# Designing a minibinder for citrate lyase holo-[acyl-carrier protein] synthase

The binder covers a mixed surface on this gammaproteobacterial enzyme: a helix with exposed hydrophobic side chains, a neighbouring loop, strands bearing acidic residues, and an arginine-rich stretch. All structures and binding effects here are computed, and only experiments could confirm them.

Target sequence: MQQILSLTDGPEVTLDQMLQTRDLRARNQRQWLVKHNMPLISLTLVVPGSIKYSSGAQYLFNTALHNIENTCHTHNFLIAAKQNFSTVCGYEALLSVQADAAQLKAICIELEEKHPLGRLWDIDIICPHKGIISRQTTEFNARPCLVCEEDAHACARSRKHSLLELIKVIEEKINAFQCCPK

Starting binder, 63 residues: DKKFYKYFEKYFSEESLERLAEDEDFKEKEEERFANLFASPEEFDEFLELLDYYRKKLKKEKK

Each mutant is built on, and compared with, the best design so far, called the incumbent. Residues belong to the binder unless marked as the target's.

## 1. Positions 24, 34 and 38

With arginine in place of both Glu24 and Phe34, and glutamine in place of Phe38, the mutant scores below the starting design. It has no reliable pose, so its contacts are unknown. Originally, Glu24 rests on target Phe140, Phe34 covers target Leu15, Met18, Leu19 and Arg22, and Phe38 also meets target Leu15. Polar replacements probably suit that largely hydrophobic patch poorly.

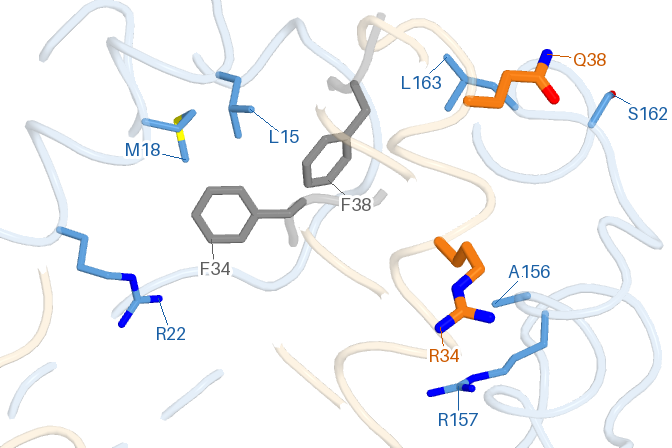
Gln38 and Arg34 overlaid on the earlier pose near target Leu15, Met18 and Arg22, with old side chains gray, new ones orange and target residues blue. Each close-up shows one of several predicted models, with close polar atoms joined by dashes; the text counts only contacts that most of the models share.

## 2. Positions 19 and 32

Methionine in place of Arg19 and glutamine in place of Glu32 leave predicted affinity about level. Position 19 loses its salt bridge to target Asp124 but still packs against target Ile132. Position 32 exchanges salt bridges with target Arg119 and Arg143 for a hydrogen bond to the target's Val46 backbone. The new contacts may offset the lost charge pairs.

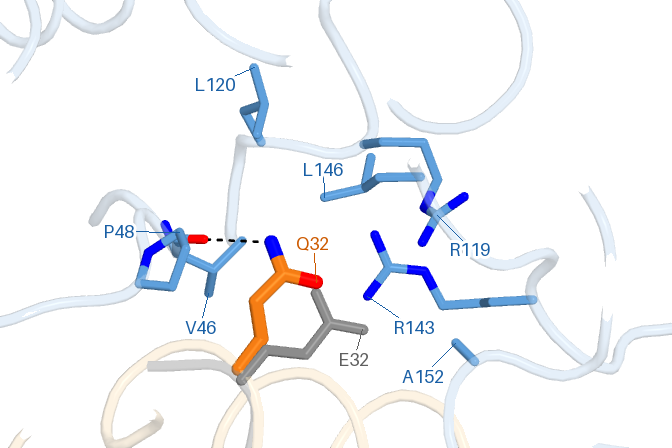
Glutamine in place of Glu32, near target Val46, Arg119 and Arg143.

## 3. Positions 19 and 48

A mutant with leucine in place of Arg19 and methionine in place of Leu48 scores roughly even with the incumbent. Leu19 makes no lasting contact, while Met48 settles against target Arg157, which Leu48 only grazes. Again the bridge to target Asp124 appears dispensable.

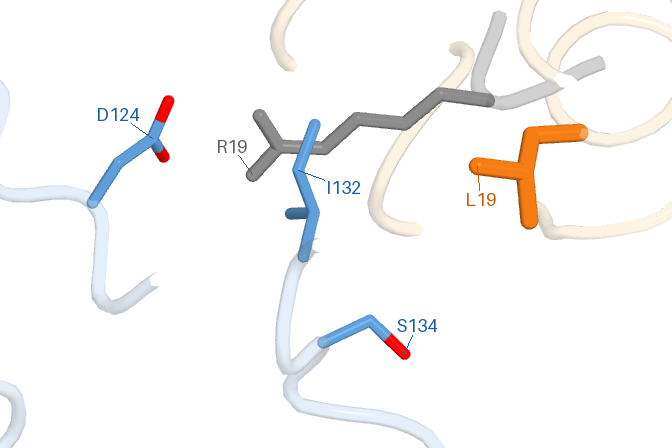
Leucine in place of Arg19, near target Asp124, Ile132 and Ser134.

## 4. Positions 7, 28 and 48

Lysine in place of Tyr7, asparagine in place of Glu28 and alanine in place of Leu48 have little expected effect on affinity. Position 7 stays marginal, and Ala48 meets target Arg157. Asn28 gives up a hydrogen bond to the target's Arg143 backbone for one to target His153, and sheds a charge near target Asp151. These exchanges seem to balance, so the starting design remains.

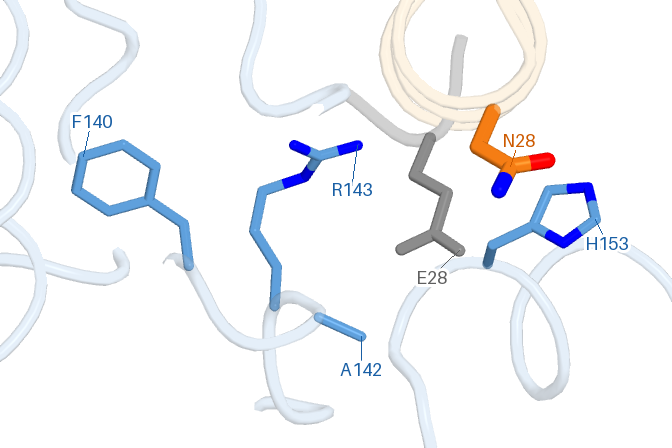
Asparagine in place of Glu28, near target Arg143 and His153.

## 5. Positions 25 and 40

Glutamate in place of both Asp25 and Ser40 is predicted to stabilize the complex. Asp25 pairs with target Arg135 but lies near the like charge of target Glu112. The longer Glu25 keeps that bridge, adds another to target Lys105 and hydrogen-bonds to the target's Arg135 backbone. Position 40 stays off the interface, making the extra reach at 25 the likelier cause. This mutant becomes the incumbent.

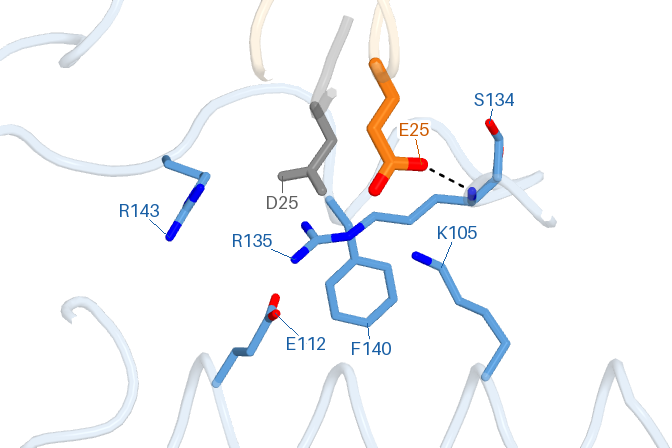
Glutamate in place of Asp25, among target Lys105, Glu112 and Arg135.

## 6. Positions 38 and 39

Predicted affinity decreases with leucine in place of Phe38 and proline in place of Ala39, both in a loop. Leucine packs against target Leu15 as phenylalanine does, and neither residue at 39 holds a contact. The contacts leave the decline unexplained.

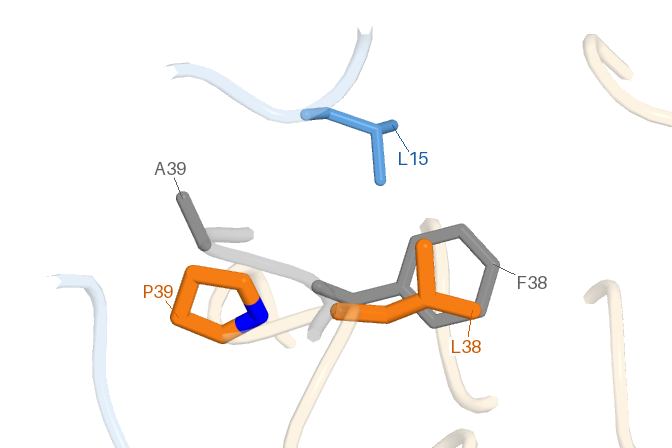
Leucine in place of Phe38 and proline in place of Ala39, near target Leu15.

## 7. Positions 19, 23 and 34

Glycine in place of Arg19, serine in place of Asp23 and aspartate in place of Phe34 yield a mutant that scores far below the incumbent, with no dependable pose. In the incumbent, Arg19 and Asp23 hydrogen-bond to target Ser134, and Phe34 lies against target Arg22. Glycine may loosen the binder's second helix and aspartate may fit badly beside the hydrophobic patch, but the effects cannot be separated.

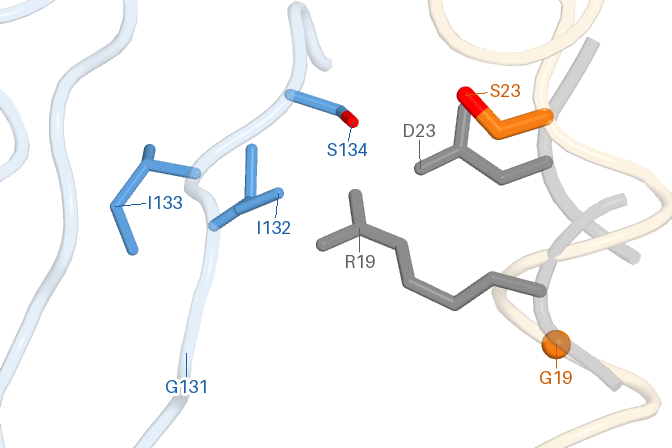
Gly19 and Ser23 overlaid on the earlier pose, near target Ile132 and Ser134.

## 8. Positions 13 and 39

Proline in place of both Ser13 and Ala39 is expected to enhance affinity. Neither loop position contacts the target steadily, before or after, though Asp23 gains packing against target Ser134 and Lys29 against target Asp122. Proline restricts the backbone and may steady the binding shape, although Pro39 also appears in the lower-scoring mutant 6. Both mutations are kept.

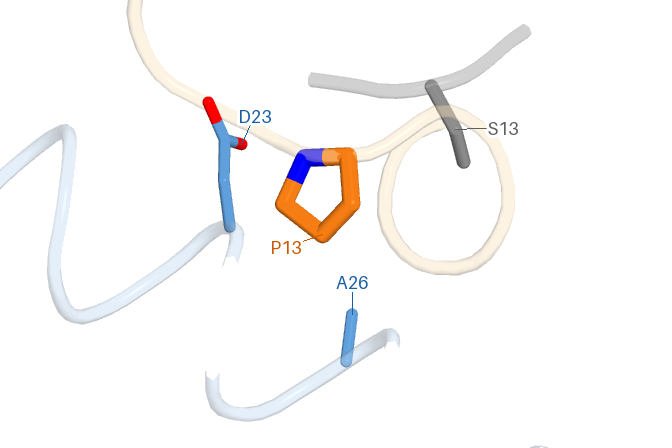
Proline in place of Ser13, near target Asp23 and Ala26.

## 9. Positions 7, 37 and 38

With leucine in place of Tyr7, phenylalanine in place of Leu37 and leucine in place of Phe38, the mutant scores below the incumbent. Yet Leu7 newly reaches target Leu15 and Leu19, and Leu38 still meets target Leu15. Phe37 extends beyond leucine's partners, target Met18 and Ser50, to target Val13, Thr14, Leu15, Gly49 and Lys52. Elsewhere Lys27 loses its hydrogen bond to target His153, but the contacts offer no clear explanation.

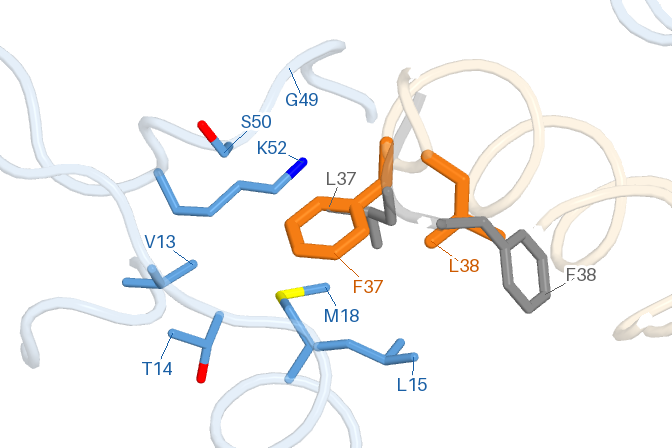
Phenylalanine in place of Leu37 and leucine in place of Phe38, near target Leu15, Met18 and Ser50.

## 10. Positions 30, 33 and 38

Isoleucine in place of Glu30, glutamate in place of Arg33 and leucine in place of Phe38 are predicted to destabilize the complex severely. Ile30 cannot keep the salt bridge to target Arg22. Glu33 takes up that partner but abandons target Thr44, Val46 and Asp122, whose negative charge suits arginine. Leu38 retains target Leu15, so the disrupted polar network is the likelier cause.

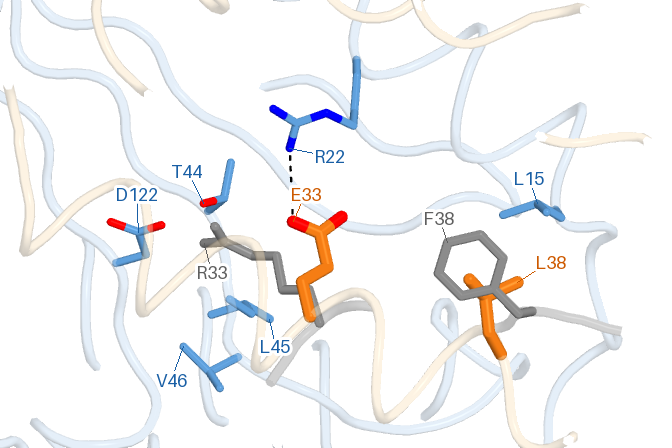
Glutamate in place of Arg33 and leucine in place of Phe38, with target Leu15, Arg22 and Asp122.

## 11. Positions 34, 45 and 48

Predicted affinity decreases sharply with leucine in place of Phe34, lysine in place of Asp45 and tryptophan in place of Leu48. The pose shifts, and Leu34 loses the ring's contacts with target Leu15, Leu19 and Arg22. Lys45 forfeits a salt bridge to target Arg159, while Trp48 stays against target Arg157. Lost packing, reversed charge and added bulk could each contribute.

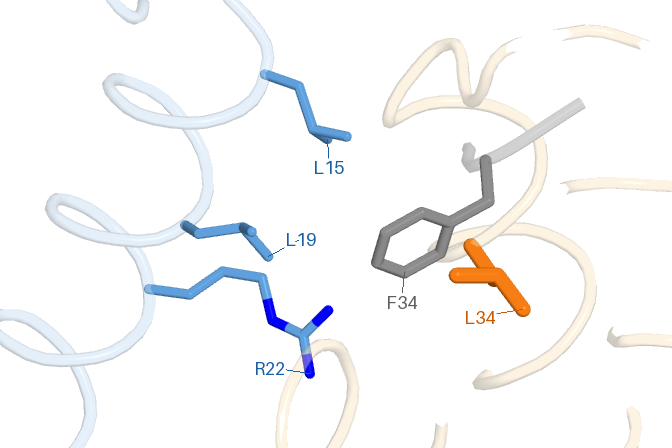
Leucine in place of Phe34, near target Leu15, Leu19 and Arg22.

## 12. Positions 7, 8 and 37

Leucine in place of Tyr7, isoleucine in place of Phe8 and phenylalanine in place of Leu37 give a mutant that scores far above the incumbent and replaces it. Leu7 gains packing against target Asp16 and Leu19, and Ile8 just brushes the latter. Phe37 spreads between the target's Val13–Met18 segment and Gly49–Lys52 loop, plausibly filling space that leucine leaves open. Mutant 9 shares Leu7 and Phe37, so their benefit apparently depends on adding Ile8, retaining Phe38, or both.

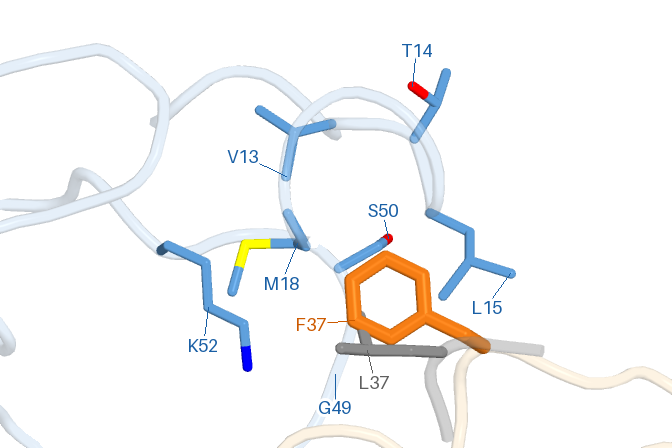
Phenylalanine in place of Leu37, among target Val13, Leu15, Met18, Gly49 and Lys52.

## 13. Positions 19, 38 and 48

Leucine in place of both Arg19 and Phe38, with tryptophan in place of Leu48, is expected to reduce affinity greatly. Leu19 loses the bridge to target Asp124, Leu38 loses a backbone hydrogen bond to target Arg159, and Trp48 remains against target Arg157. Since mutant 3 tolerates Leu19, and the pose shifts here as in mutant 11, suspicion falls on the bulky tryptophan, though it is never tested alone.

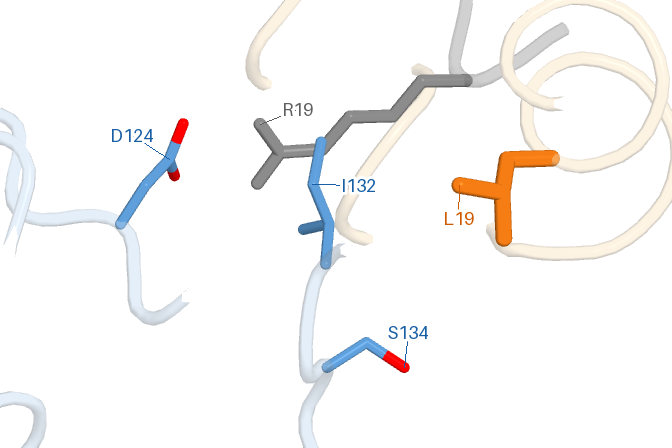
Leucine in place of Arg19, beside target Asp124 and Ile132.

## 14. Positions 16, 22 and 38

Predicted affinity increases with glutamate in place of Ser16, serine in place of Glu22 and leucine in place of Phe38. Glu16 forms a salt bridge with target Arg22, where serine has no stable contact, and this may drive the gain. Position 22 stays off the interface. Leu38 releases target Leu15 but keeps the backbone hydrogen bond to target Arg159. All three mutations carry forward.

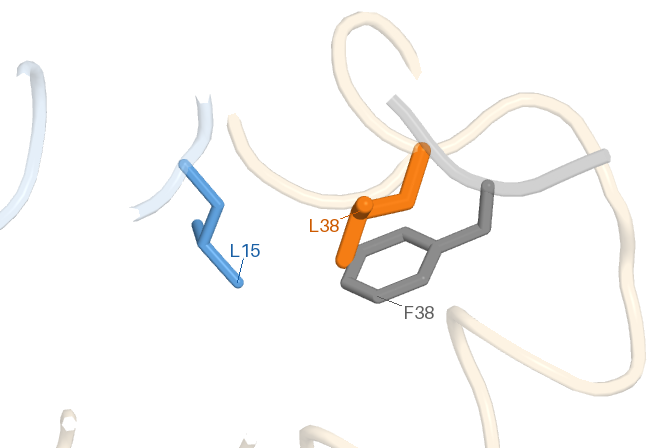
Leucine in place of Phe38, near target Leu15.

## 15. Positions 33 and 43

Glutamate in place of Arg33 and isoleucine in place of Glu43 produce a mutant that scores far below the incumbent. Arg33 hydrogen-bonds to target Thr44 and the target's Leu45 backbone, and pairs with target Asp122. Glu33 trades all this for a bridge to target Arg22. Neither residue at 43 engages the target, which points to the charge reversal.

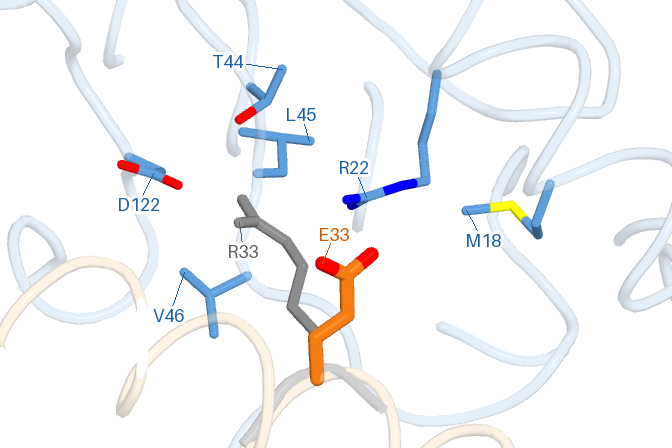
Glutamate in place of Arg33, near target Arg22, Thr44, Leu45 and Asp122.

## 16. Positions 26, 30 and 54

Tyrosine in place of Phe26, isoleucine in place of Glu30 and lysine in place of Tyr54 are predicted to destabilize the complex strongly. Tyr26 adds a hydrogen bond to target Arg22, but Ile30 removes a salt bridge there, probably a poor trade despite relieving repulsion from target Asp122. Position 54 stays off the interface, though it could affect the binder's fold.

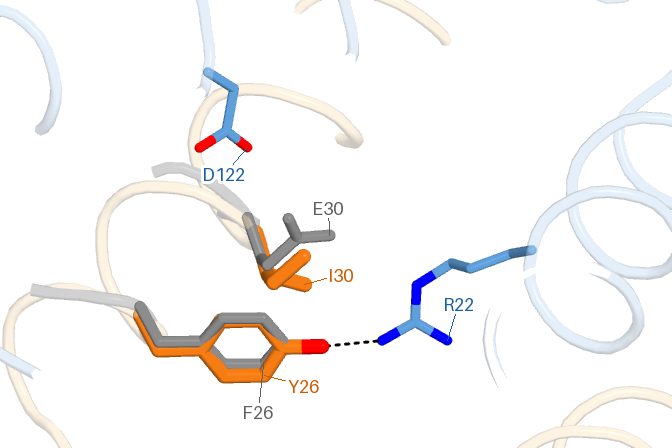
Isoleucine in place of Glu30 and tyrosine in place of Phe26, near target Arg22 and Asp122.

## 17. Positions 26, 33 and 45

Predicted affinity decreases steeply with tyrosine in place of Phe26, glutamate in place of Arg33 and methionine in place of Asp45. Tyr26 again hydrogen-bonds to target Arg22, while Met45 skims target Arg157, replacing an aspartate that now has no steady partner. Glu33 merely grazes target Met18, and losing arginine's network around target Asp122 is again the likeliest explanation.

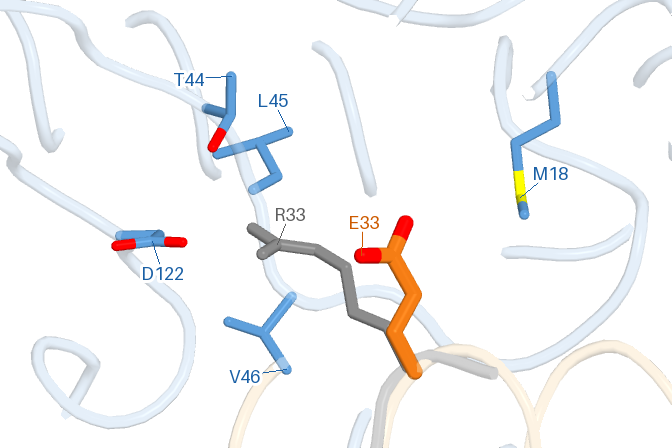
Glutamate in place of Arg33, near target Met18, Thr44 and Asp122.

## What this target wants

Mutant 14 is the best design, scoring far above the start with a confidently predicted interface.

Final sequence: DKKFYKLIEKYFPEEELERLASDEEFKEKEEERFANFLPEPEEFDEFLELLDYYRKKLKKEKK

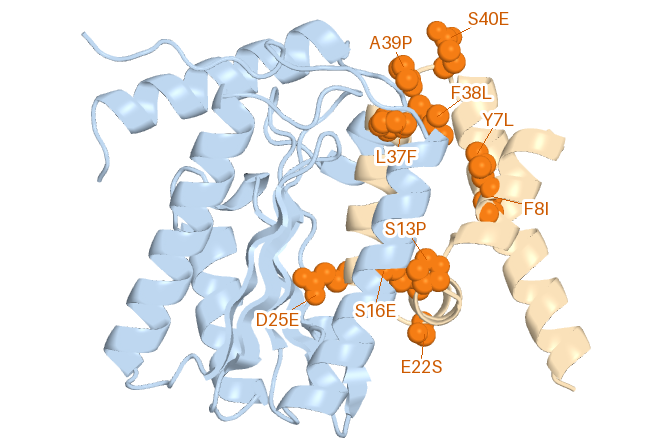
The final complex, with the target pale blue, the binder pale orange and side chains changed from the start as orange spheres.

The predictions favor hydrophobic cover for the target's Leu15, Met18 and Leu19. Phe37 supplies the broadest packing, and its large gain comes together with Leu7 and Ile8. Phe34, which ends up against target Arg22, is worth keeping aromatic, since every mutant replacing it scores lower.

They also favor matched charges: Arg33 at target Asp122, Lys29 between target Glu112 and Asp122, and glutamates at 16 and 30 for target Arg22, at 25 for target Lys105 and Arg135, and at 31 for target Arg157. The bridges from Arg19 and Glu32 appear more negotiable, and loop prolines at 13 and 39 help as a pair.

Avoid glutamate at 33, isoleucine at 30 and tryptophan at 48, each found only in mutants with large predicted losses, though always alongside other mutations. Judge combinations as a whole: Phe37, Leu38 and Pro39 all occur in both higher- and lower-scoring mutants, and a wider contact patch does not by itself ensure better predicted affinity.